Engineer: The target is an unannotated protein from an unclassified Lentimonas, possibly just one domain of it.

Target sequence: MKGIVSYYERPDCQCNARQKQQLRDAGYVLQVFNLLEKQWEASNLNKFFAEQGIHDCVNRHAPQIVSGDFDPASLDERALLNAMLEQPTLIQHPLIFFRGQFASGFKNELVTQLLGTE

Starting minibinder sequence: SSPFFLDLAEILGIDPKDPDAVKKIPAAVEEKAKTMGGLEAELLRSALRYMQADLARQAAESGQ

The predicted pose of the binder on its target:
């Protein structure tokens, strides 16, 4: 057993079941949480973005972005973080924590490390 | 018996071969959680709840 991965999902995301199964097949045990139901604190949420940069952690499929009503590129990092706290659908899901390492999305260095070189 | 048990024992520095390891884990979780940030503490306590659920399920299955 390789350890416990914390996985903050969007329950309506069809890819989440596949991603969770990939992690389980790699030998991890998952704690699964609902990303949209958690009341995030700014300092805690920001940990998930620190390595990647918050502008690379935006859900490009969020309705407010697709509609053109919201432009994340026009905001500095603090303003974008505050927007994510108010509108969690802007966050690139899943949020992942493993042994002190934080990441956003499923295409990042942490997930590469968890799935290994195989 | 529980994948959460082995991981918690490692995190807490408890010997998993200790016959009292399972009994020691809840108090050790609370002590370690006091030294962590709020999010990390929440995640540690959640792992404990998963372990306890696993062990309760296993006890029900082996109580035959």
């Amino acid at each position: 057993m390789k350890g416990i991965v914390s996985y903050y999902e969007r329950p309506d995301c069809q890819c989440n079941a596949r991603q969770k199964q990939q992690l389980r097949d790699a030998g991890y045990v998952l704690q699964v949480f609902n990303l949209l139901e958690k009341q995030w604190e700014a300092s805690n949420l920001n940990k998930f973005f620190a390595e990647q940069g918050i502008h690379d952690c935006v859900n490009r499929h969020a309705p407010q972005i697709v509609s053109g009503d919201f432009d994340p590129a026009s905001l500095d990092e603090r303003a974008l973080l505050n927007a994510m706290l108010e509108q969690p659908t802007l966050i690139q899901h899943p949020l992942i924590f493993f042994r002190g390492q934080f990441a956003s999305g499923f295409k990042n260095e942490l997930v590469t490390q968890l799935l290994g070189t195989e | 018996s529980s994948p959460f048990f082995l991981d918690l024992a490692e995190i807490l520095g408890i010997d998993p071969k200790d016959p009292d390891a399972v009994k020691k884990i809840p108090a050790a979780v609370e002590e370690k959680a006091k030294t962590m940030g709020g999010l990390e503490a929440e995640l540690l306590r959640s792992a404990l709840r998963y372990m306890q659920a696993d062990l309760a399920r296993q006890a029900a299955e082996s109580g035959q």

Analyst: All structures and effects on binding here are computed estimates, and none has been tested by experiment.

Engineer: The first trial is Asp7→Tyr, in the binder's first helix. What happens?

Analyst: The design is more likely to bind, by the model, and becomes the baseline. Asp7 forms a salt bridge with the target's Arg99 and lies against its Gly3 and Ile4. Tyrosine keeps only the Ile4 contact. An uncharged ring may suit that greasy neighbor better than a carboxylate does, enough to outweigh the lost salt bridge.

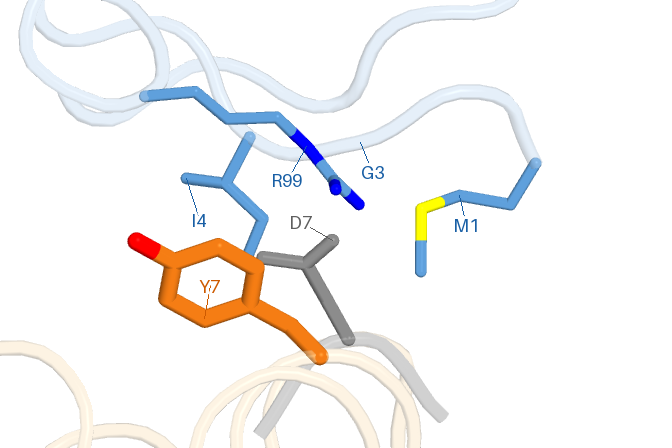
Asp7→Tyr near target Met1, Gly3, Ile4 and Arg99, with the old side chain gray, the new one orange and target residues blue. Dashes in these pictures mark polar contacts in a single prediction; the text follows the consensus of the predictions, so the two can differ.

Engineer: What about Glu42→Gln, in the third helix?

Analyst: That is computed to be unfavorable, so Glu42 stays. It pairs with the target's Lys38, and with glutamine the binder has no reliable placement. The two side chains are similar in size, which suggests that the negative charge matters here.

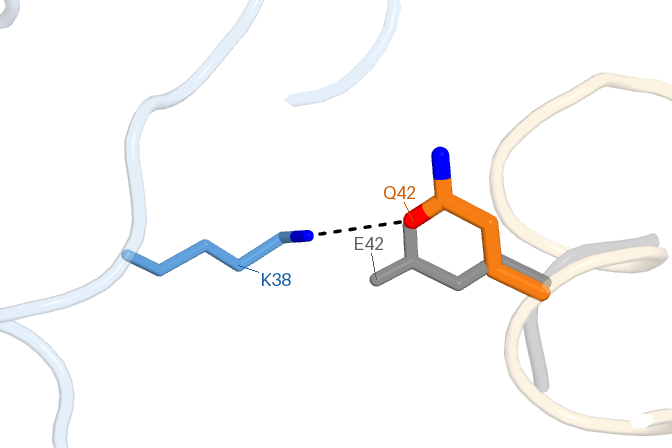
Glu42→Gln beside target Lys38.

Engineer: How does Gly37→Thr/Glu40→Asp fare?

Analyst: The modelled interaction gets weaker, and neither replacement is kept. Gly37, in a binder loop, only grazes the target's Lys47. Glu40 forms a salt bridge with that lysine and rests on target Phe97 and Phe102. The variant's position is uncertain. Aspartate might be too short, or threonine might strain the loop, but the trial cannot separate them.

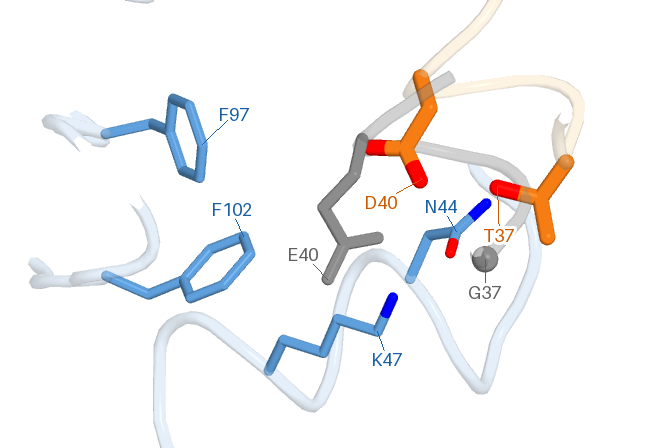
Gly37→Thr/Glu40→Asp with target Asn44, Lys47, Phe97 and Phe102.

Engineer: And Leu43→Ile, in the third helix?

Analyst: Predicted binding is essentially unchanged, and the baseline keeps leucine. Leu43 sits against the target's Ser6, Phe33 and Phe97. Isoleucine holds on to Phe97 and shows a backbone hydrogen bond to target Gln31, but leaves Ser6 and Phe33. The site seems to accept either branching pattern in an aliphatic side chain of this size.

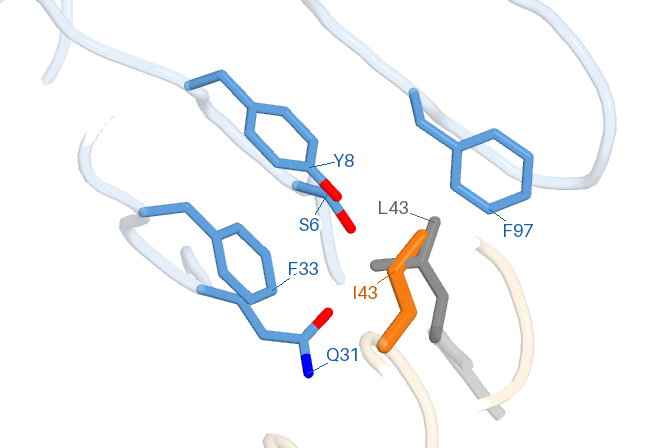
Leu43→Ile among target Ser6, Tyr8, Gln31, Phe33 and Phe97.

Engineer: What comes of Pro3→Val/Phe4→Tyr, where the first helix begins?

Analyst: By the model, this variant is less likely to bind, so it is set aside. Valine touches the target's Met1 and Val29, just as proline does. Phe4 lies on target Ile4, Val29 and Gln31, whereas tyrosine loses Val29 and finds no hydrogen bond for its hydroxyl. That lost packing or the loss of proline's rigidity could be responsible.

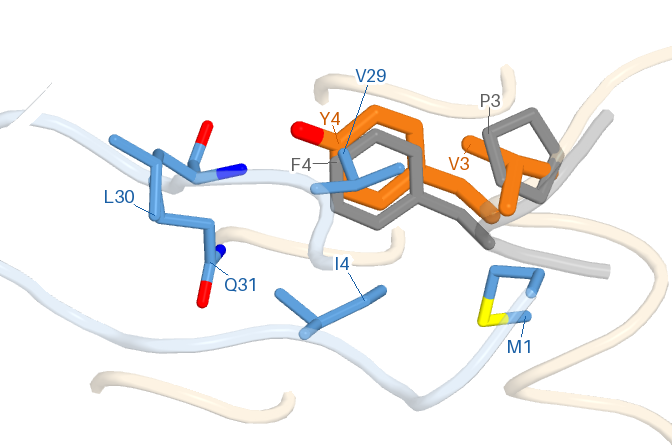
Pro3→Val/Phe4→Tyr with target Met1, Ile4, Val29, Leu30 and Gln31.

Engineer: What does Leu6→Phe/Ser46→Phe do?

Analyst: The pair is computed to be unfavorable and is dropped. Leu6 just brushes the target's Met1, while Ser46 hydrogen-bonds to target Gln31. With both phenylalanines, the model cannot settle on a binding arrangement. A ring at 46 cannot make serine's bond and may crowd the interface, though the ring at 6 could also contribute.

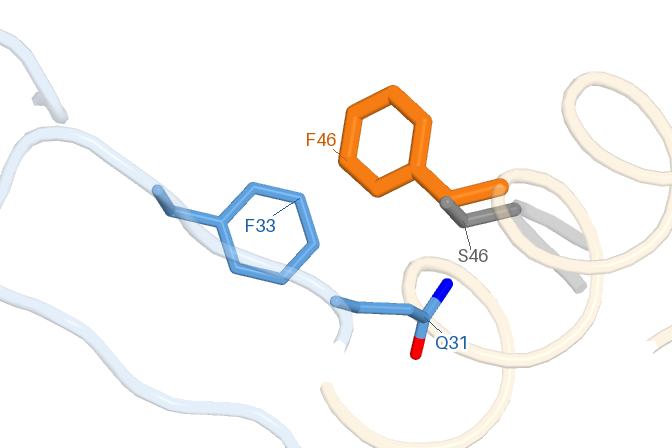
Ser46→Phe near target Gln31 and Phe33.

Engineer: How about Leu39→His, in the third helix?

Analyst: The modelled interaction gets much weaker, and leucine stays. Leu39 nestles against the target's Asn44, Phe48 and Phe102, while the histidine variant cannot be placed with confidence. A flat, polar ring is probably a poor match in both shape and chemistry for this largely hydrophobic patch.

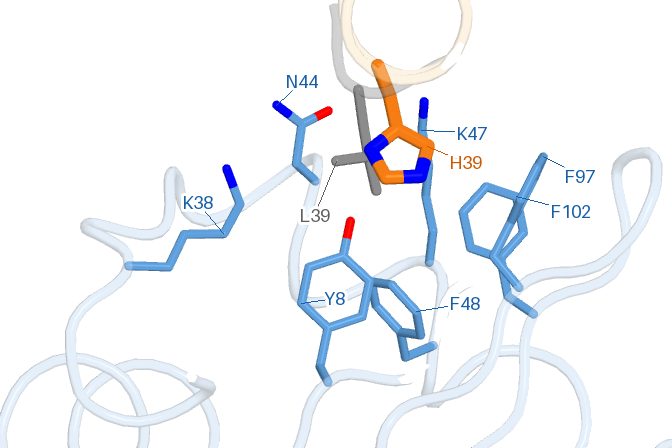
Leu39→His amid target Tyr8, Lys38, Asn44, Lys47, Phe48, Phe97 and Phe102.

Engineer: And Phe4→Gln?

Analyst: Binding becomes less likely, by the model, so the baseline stands. Phe4 covers the target's Ile4, Val29 and Gln31, and with glutamine the docking becomes uncertain. A flexible amide presumably cannot stand in for a broad aromatic face on these strand residues.

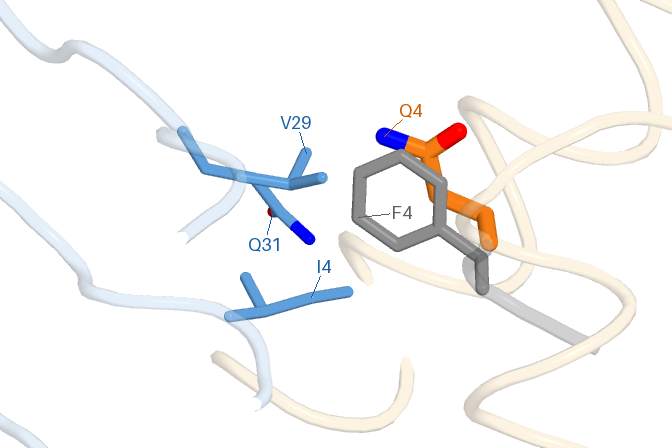
Phe4→Gln with target Ile4, Val29 and Gln31.

Engineer: What is the effect of Tyr50→Arg, farther along the third helix?

Analyst: It is computed to be strongly favorable and joins Tyr7 in the baseline. Tyr50 simply leans on the target's Gln31. Arginine keeps that packing and adds hydrogen bonds to Gln31 and to the backbone of target Val32. Elsewhere, binder Leu43 reaches target Tyr8, and the backbone of binder Ala47 bonds to Gln31. Arginine's reach and hydrogen-bond donors appear to suit this strand and may help seat the whole helix.

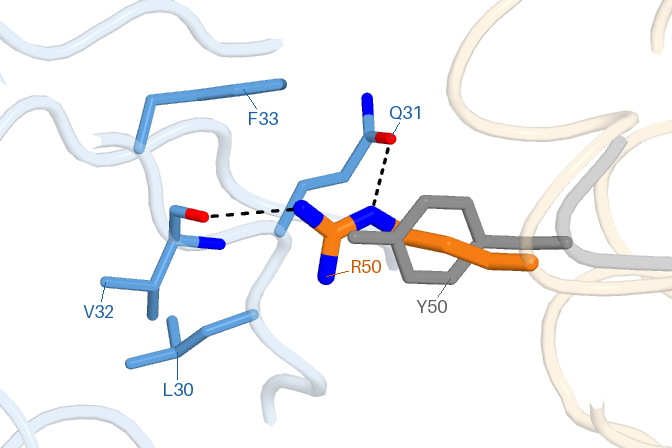
Tyr50→Arg along target Leu30, Gln31, Val32 and Phe33.

Engineer: Where does Glu10→Ile/Arg50→Ala lead?

Analyst: To a design far less likely to bind, by the model, and it is discarded. In the baseline, Glu10, in the first helix, only skims the target's Arg99, while Arg50 bonds to Gln31 and Val32. Neither new residue keeps a lasting contact. Binder Pro3 also loses target Met1, Leu43 loses Tyr8, and Ser46 loses its bond to Gln31. Removing arginine is the likelier cause, but Ile10 is not tested alone.

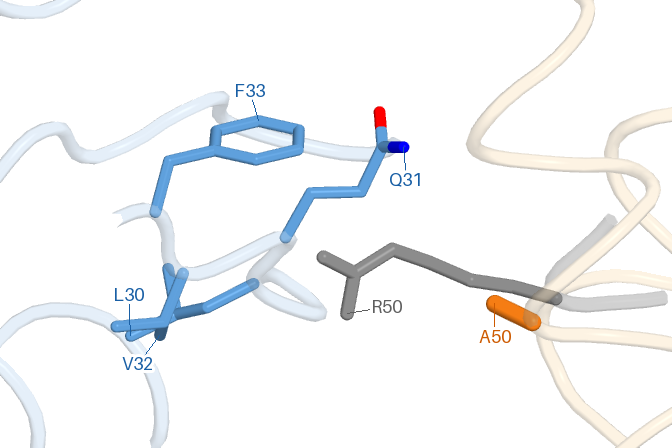
Arg50→Ala with target Leu30, Gln31, Val32 and Phe33.

Engineer: What happens with Leu39→Phe?

Analyst: This is computed to be highly unfavorable, so Leu39 remains. Phenylalanine keeps leucine's contacts with the target's Asn44, Phe48 and Phe102 and adds Tyr8, Trp40 and Phe97, while binder Leu43 loses Tyr8. The added contacts do not explain the decline. Perhaps the ring crowds a site that fits leucine, so touching more of the target need not mean fitting it better.

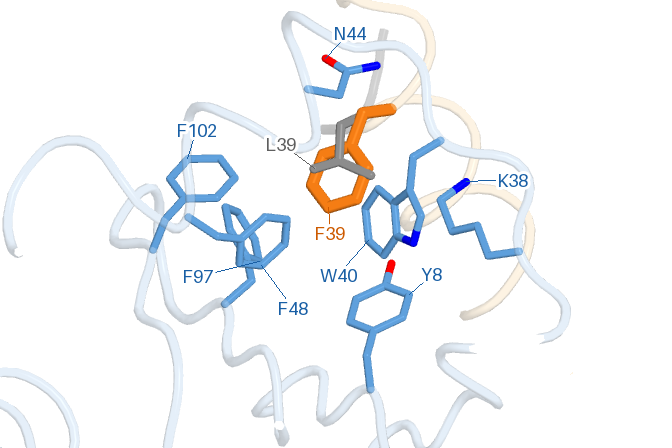
Leu39→Phe amid target Tyr8, Lys38, Trp40, Asn44, Phe48, Phe97 and Phe102.

Engineer: And Leu39→Ala/Glu40→Gln?

Analyst: The modelled interaction weakens sharply, and the baseline is unchanged. No dependable arrangement of the complex emerges. Alanine would leave a gap where leucine meets the target's Phe48 and Phe102, and glutamine lacks the charge that pairs Glu40 with target Lys47. The result fits a need for leucine's size and shape, although the replacements cannot be judged separately.

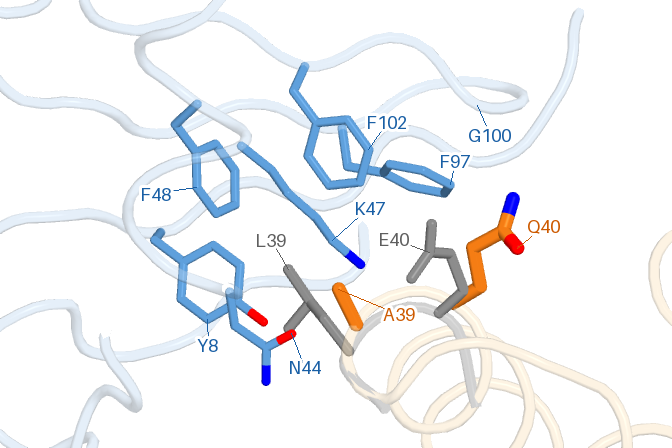
Leu39→Ala/Glu40→Gln laid onto the earlier design's pose, with target Tyr8, Asn44, Lys47, Phe48, Phe97, Gly100 and Phe102.

Engineer: How does Pro3→Thr/Ser46→Asp turn out?

Analyst: The model rates it less likely to bind, and it is not carried forward. Threonine keeps proline's contact with the target's Val29 but loses Met1, which binder Tyr7 now touches. Aspartate preserves serine's hydrogen bond to Gln31 and its packing on Phe33. However, the binder's Glu40, Leu43 and Ala47 lose their respective links to target Lys47, Tyr8 and Gln31. The third helix may sit differently, and either replacement could be the reason.

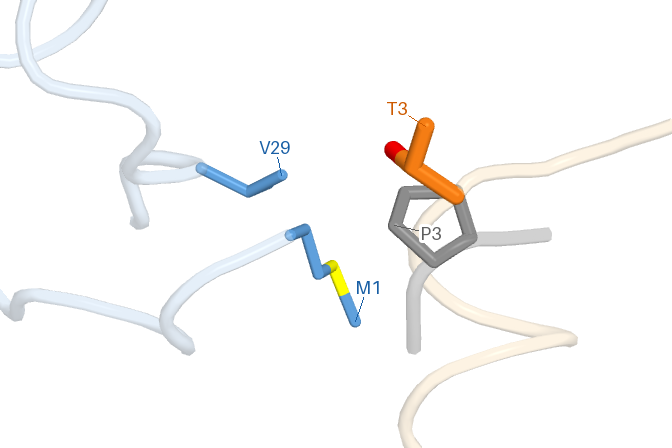
Pro3→Thr beside target Met1 and Val29.

Engineer: What about Phe4→Tyr/Tyr7→Pro?

Analyst: The modelled interaction gets much stronger, and both replacements enter the baseline. Tyr4 gives up phenylalanine's contacts with the target's Ile4 and Gln31, keeps Val29, and now packs against Leu30 and hydrogen-bonds to its backbone. Pro7 touches target Met1, Gly3 and Ile4, where Tyr7 reaches only Ile4. The gain comes even though binder Pro3 loses Met1 and Glu40 loses its salt bridge to Lys47.

Tyr4 makes no such hydrogen bond in the earlier trial with Val3 and Tyr7. A compact proline at 7 may let it settle differently, but Pro3 and Arg50 also distinguish this design, so the credit belongs to the pair in this setting.

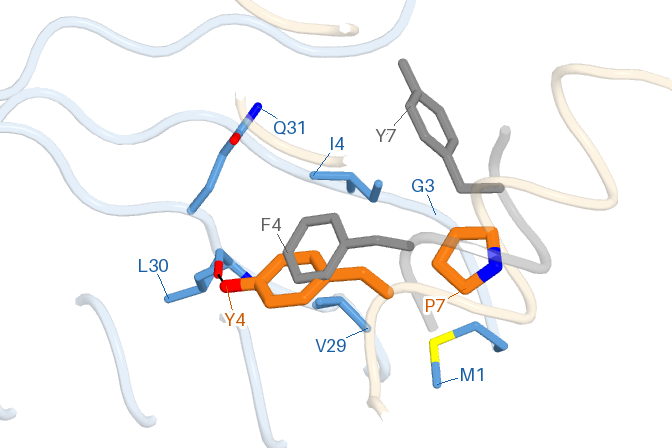
Phe4→Tyr/Tyr7→Pro with target Met1, Gly3, Ile4, Val29, Leu30 and Gln31.

Engineer: What does Gly37→Pro do in the loop?

Analyst: It makes no appreciable difference to predicted binding, and glycine stays. Gly37 has no consistent contact with the target here, and proline merely grazes Lys47. The position appears peripheral. Its tolerance of proline hints that Asp40 is the costlier half of the earlier Gly37→Thr/Glu40→Asp trial, without proving it.

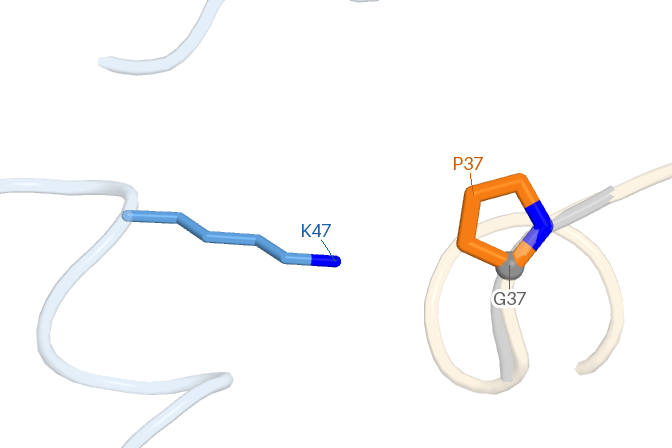
Gly37→Pro near target Lys47.

Engineer: And Leu43→Tyr?

Analyst: That replacement is computed to be unfavorable, so leucine is retained. Leu43 fits among the target's Ser6, Tyr8, Phe33 and Phe97. Of these, tyrosine keeps only Phe97, instead packing on target Ile4 and hydrogen-bonding to its backbone. The backbone bond to Gln31 survives and binder Glu42 gains a bond to Tyr8, but Arg50 loses its bond to Gln31. Since isoleucine is tolerated, the larger ring probably fits this space poorly.

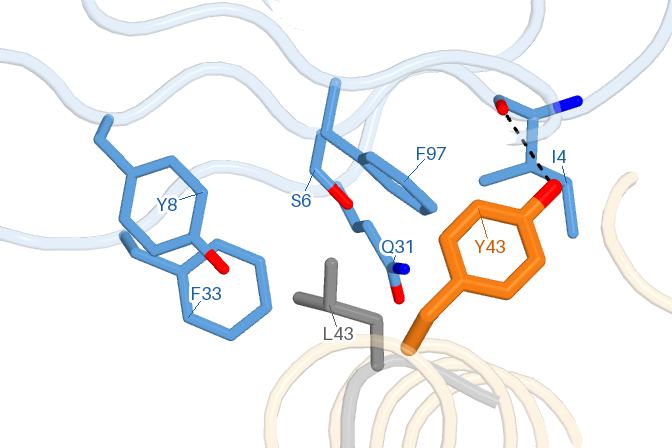
Leu43→Tyr among target Ile4, Ser6, Tyr8, Gln31, Phe33 and Phe97.

Engineer: Which design comes out best overall?

Analyst: The one carrying Phe4→Tyr/Asp7→Pro/Tyr50→Arg, with position 7 passing through tyrosine on the way. By the model it is far more likely to bind than the start, and its interface is predicted with confidence.

Final sequence: SSPYFLPLAEILGIDPKDPDAVKKIPAAVEEKAKTMGGLEAELLRSALRRMQADLARQAAESGQ

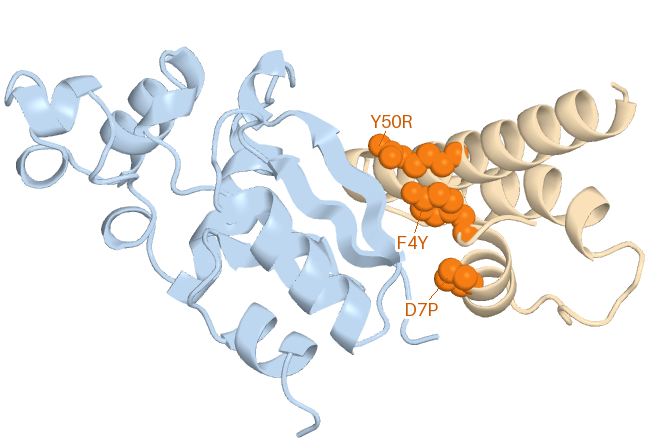
The whole final complex, with the target pale blue, the binder pale orange and side chains that differ from the start as orange spheres.

Engineer: So what does this target want from a binder?

Analyst: The predictions favor a third helix that combines aliphatic packing with hydrogen bonds to a target strand. Binder position 39 wants leucine against Phe48 and Phe102, and position 43 wants a leucine-sized side chain against Phe97. Arg50 bonds to Gln31 and the Val32 backbone, supported by the small, polar Ser46 and the backbone of Ala47 at Gln31.

Around the first helix, they favor Tyr4 bonding to the target's Leu30 backbone together with Pro7 against Met1, Gly3 and Ile4, while Pro3 rests on Val29 and Leu8 on Ile4. Charge matters selectively. Glu42 is worth keeping opposite Lys38, and Glu10 pairs with Arg99 in the final model, but the salt bridges from positions 7 and 40 are lost as predicted binding improves.

The predictions argue against histidine or phenylalanine at 39, tyrosine at 43, and glutamine at 4 or 42. Trimming Leu39 or Arg50 to alanine, shortening or neutralizing Glu40, and replacing Pro3 or Ser46 also look risky, though that evidence comes only from paired replacements.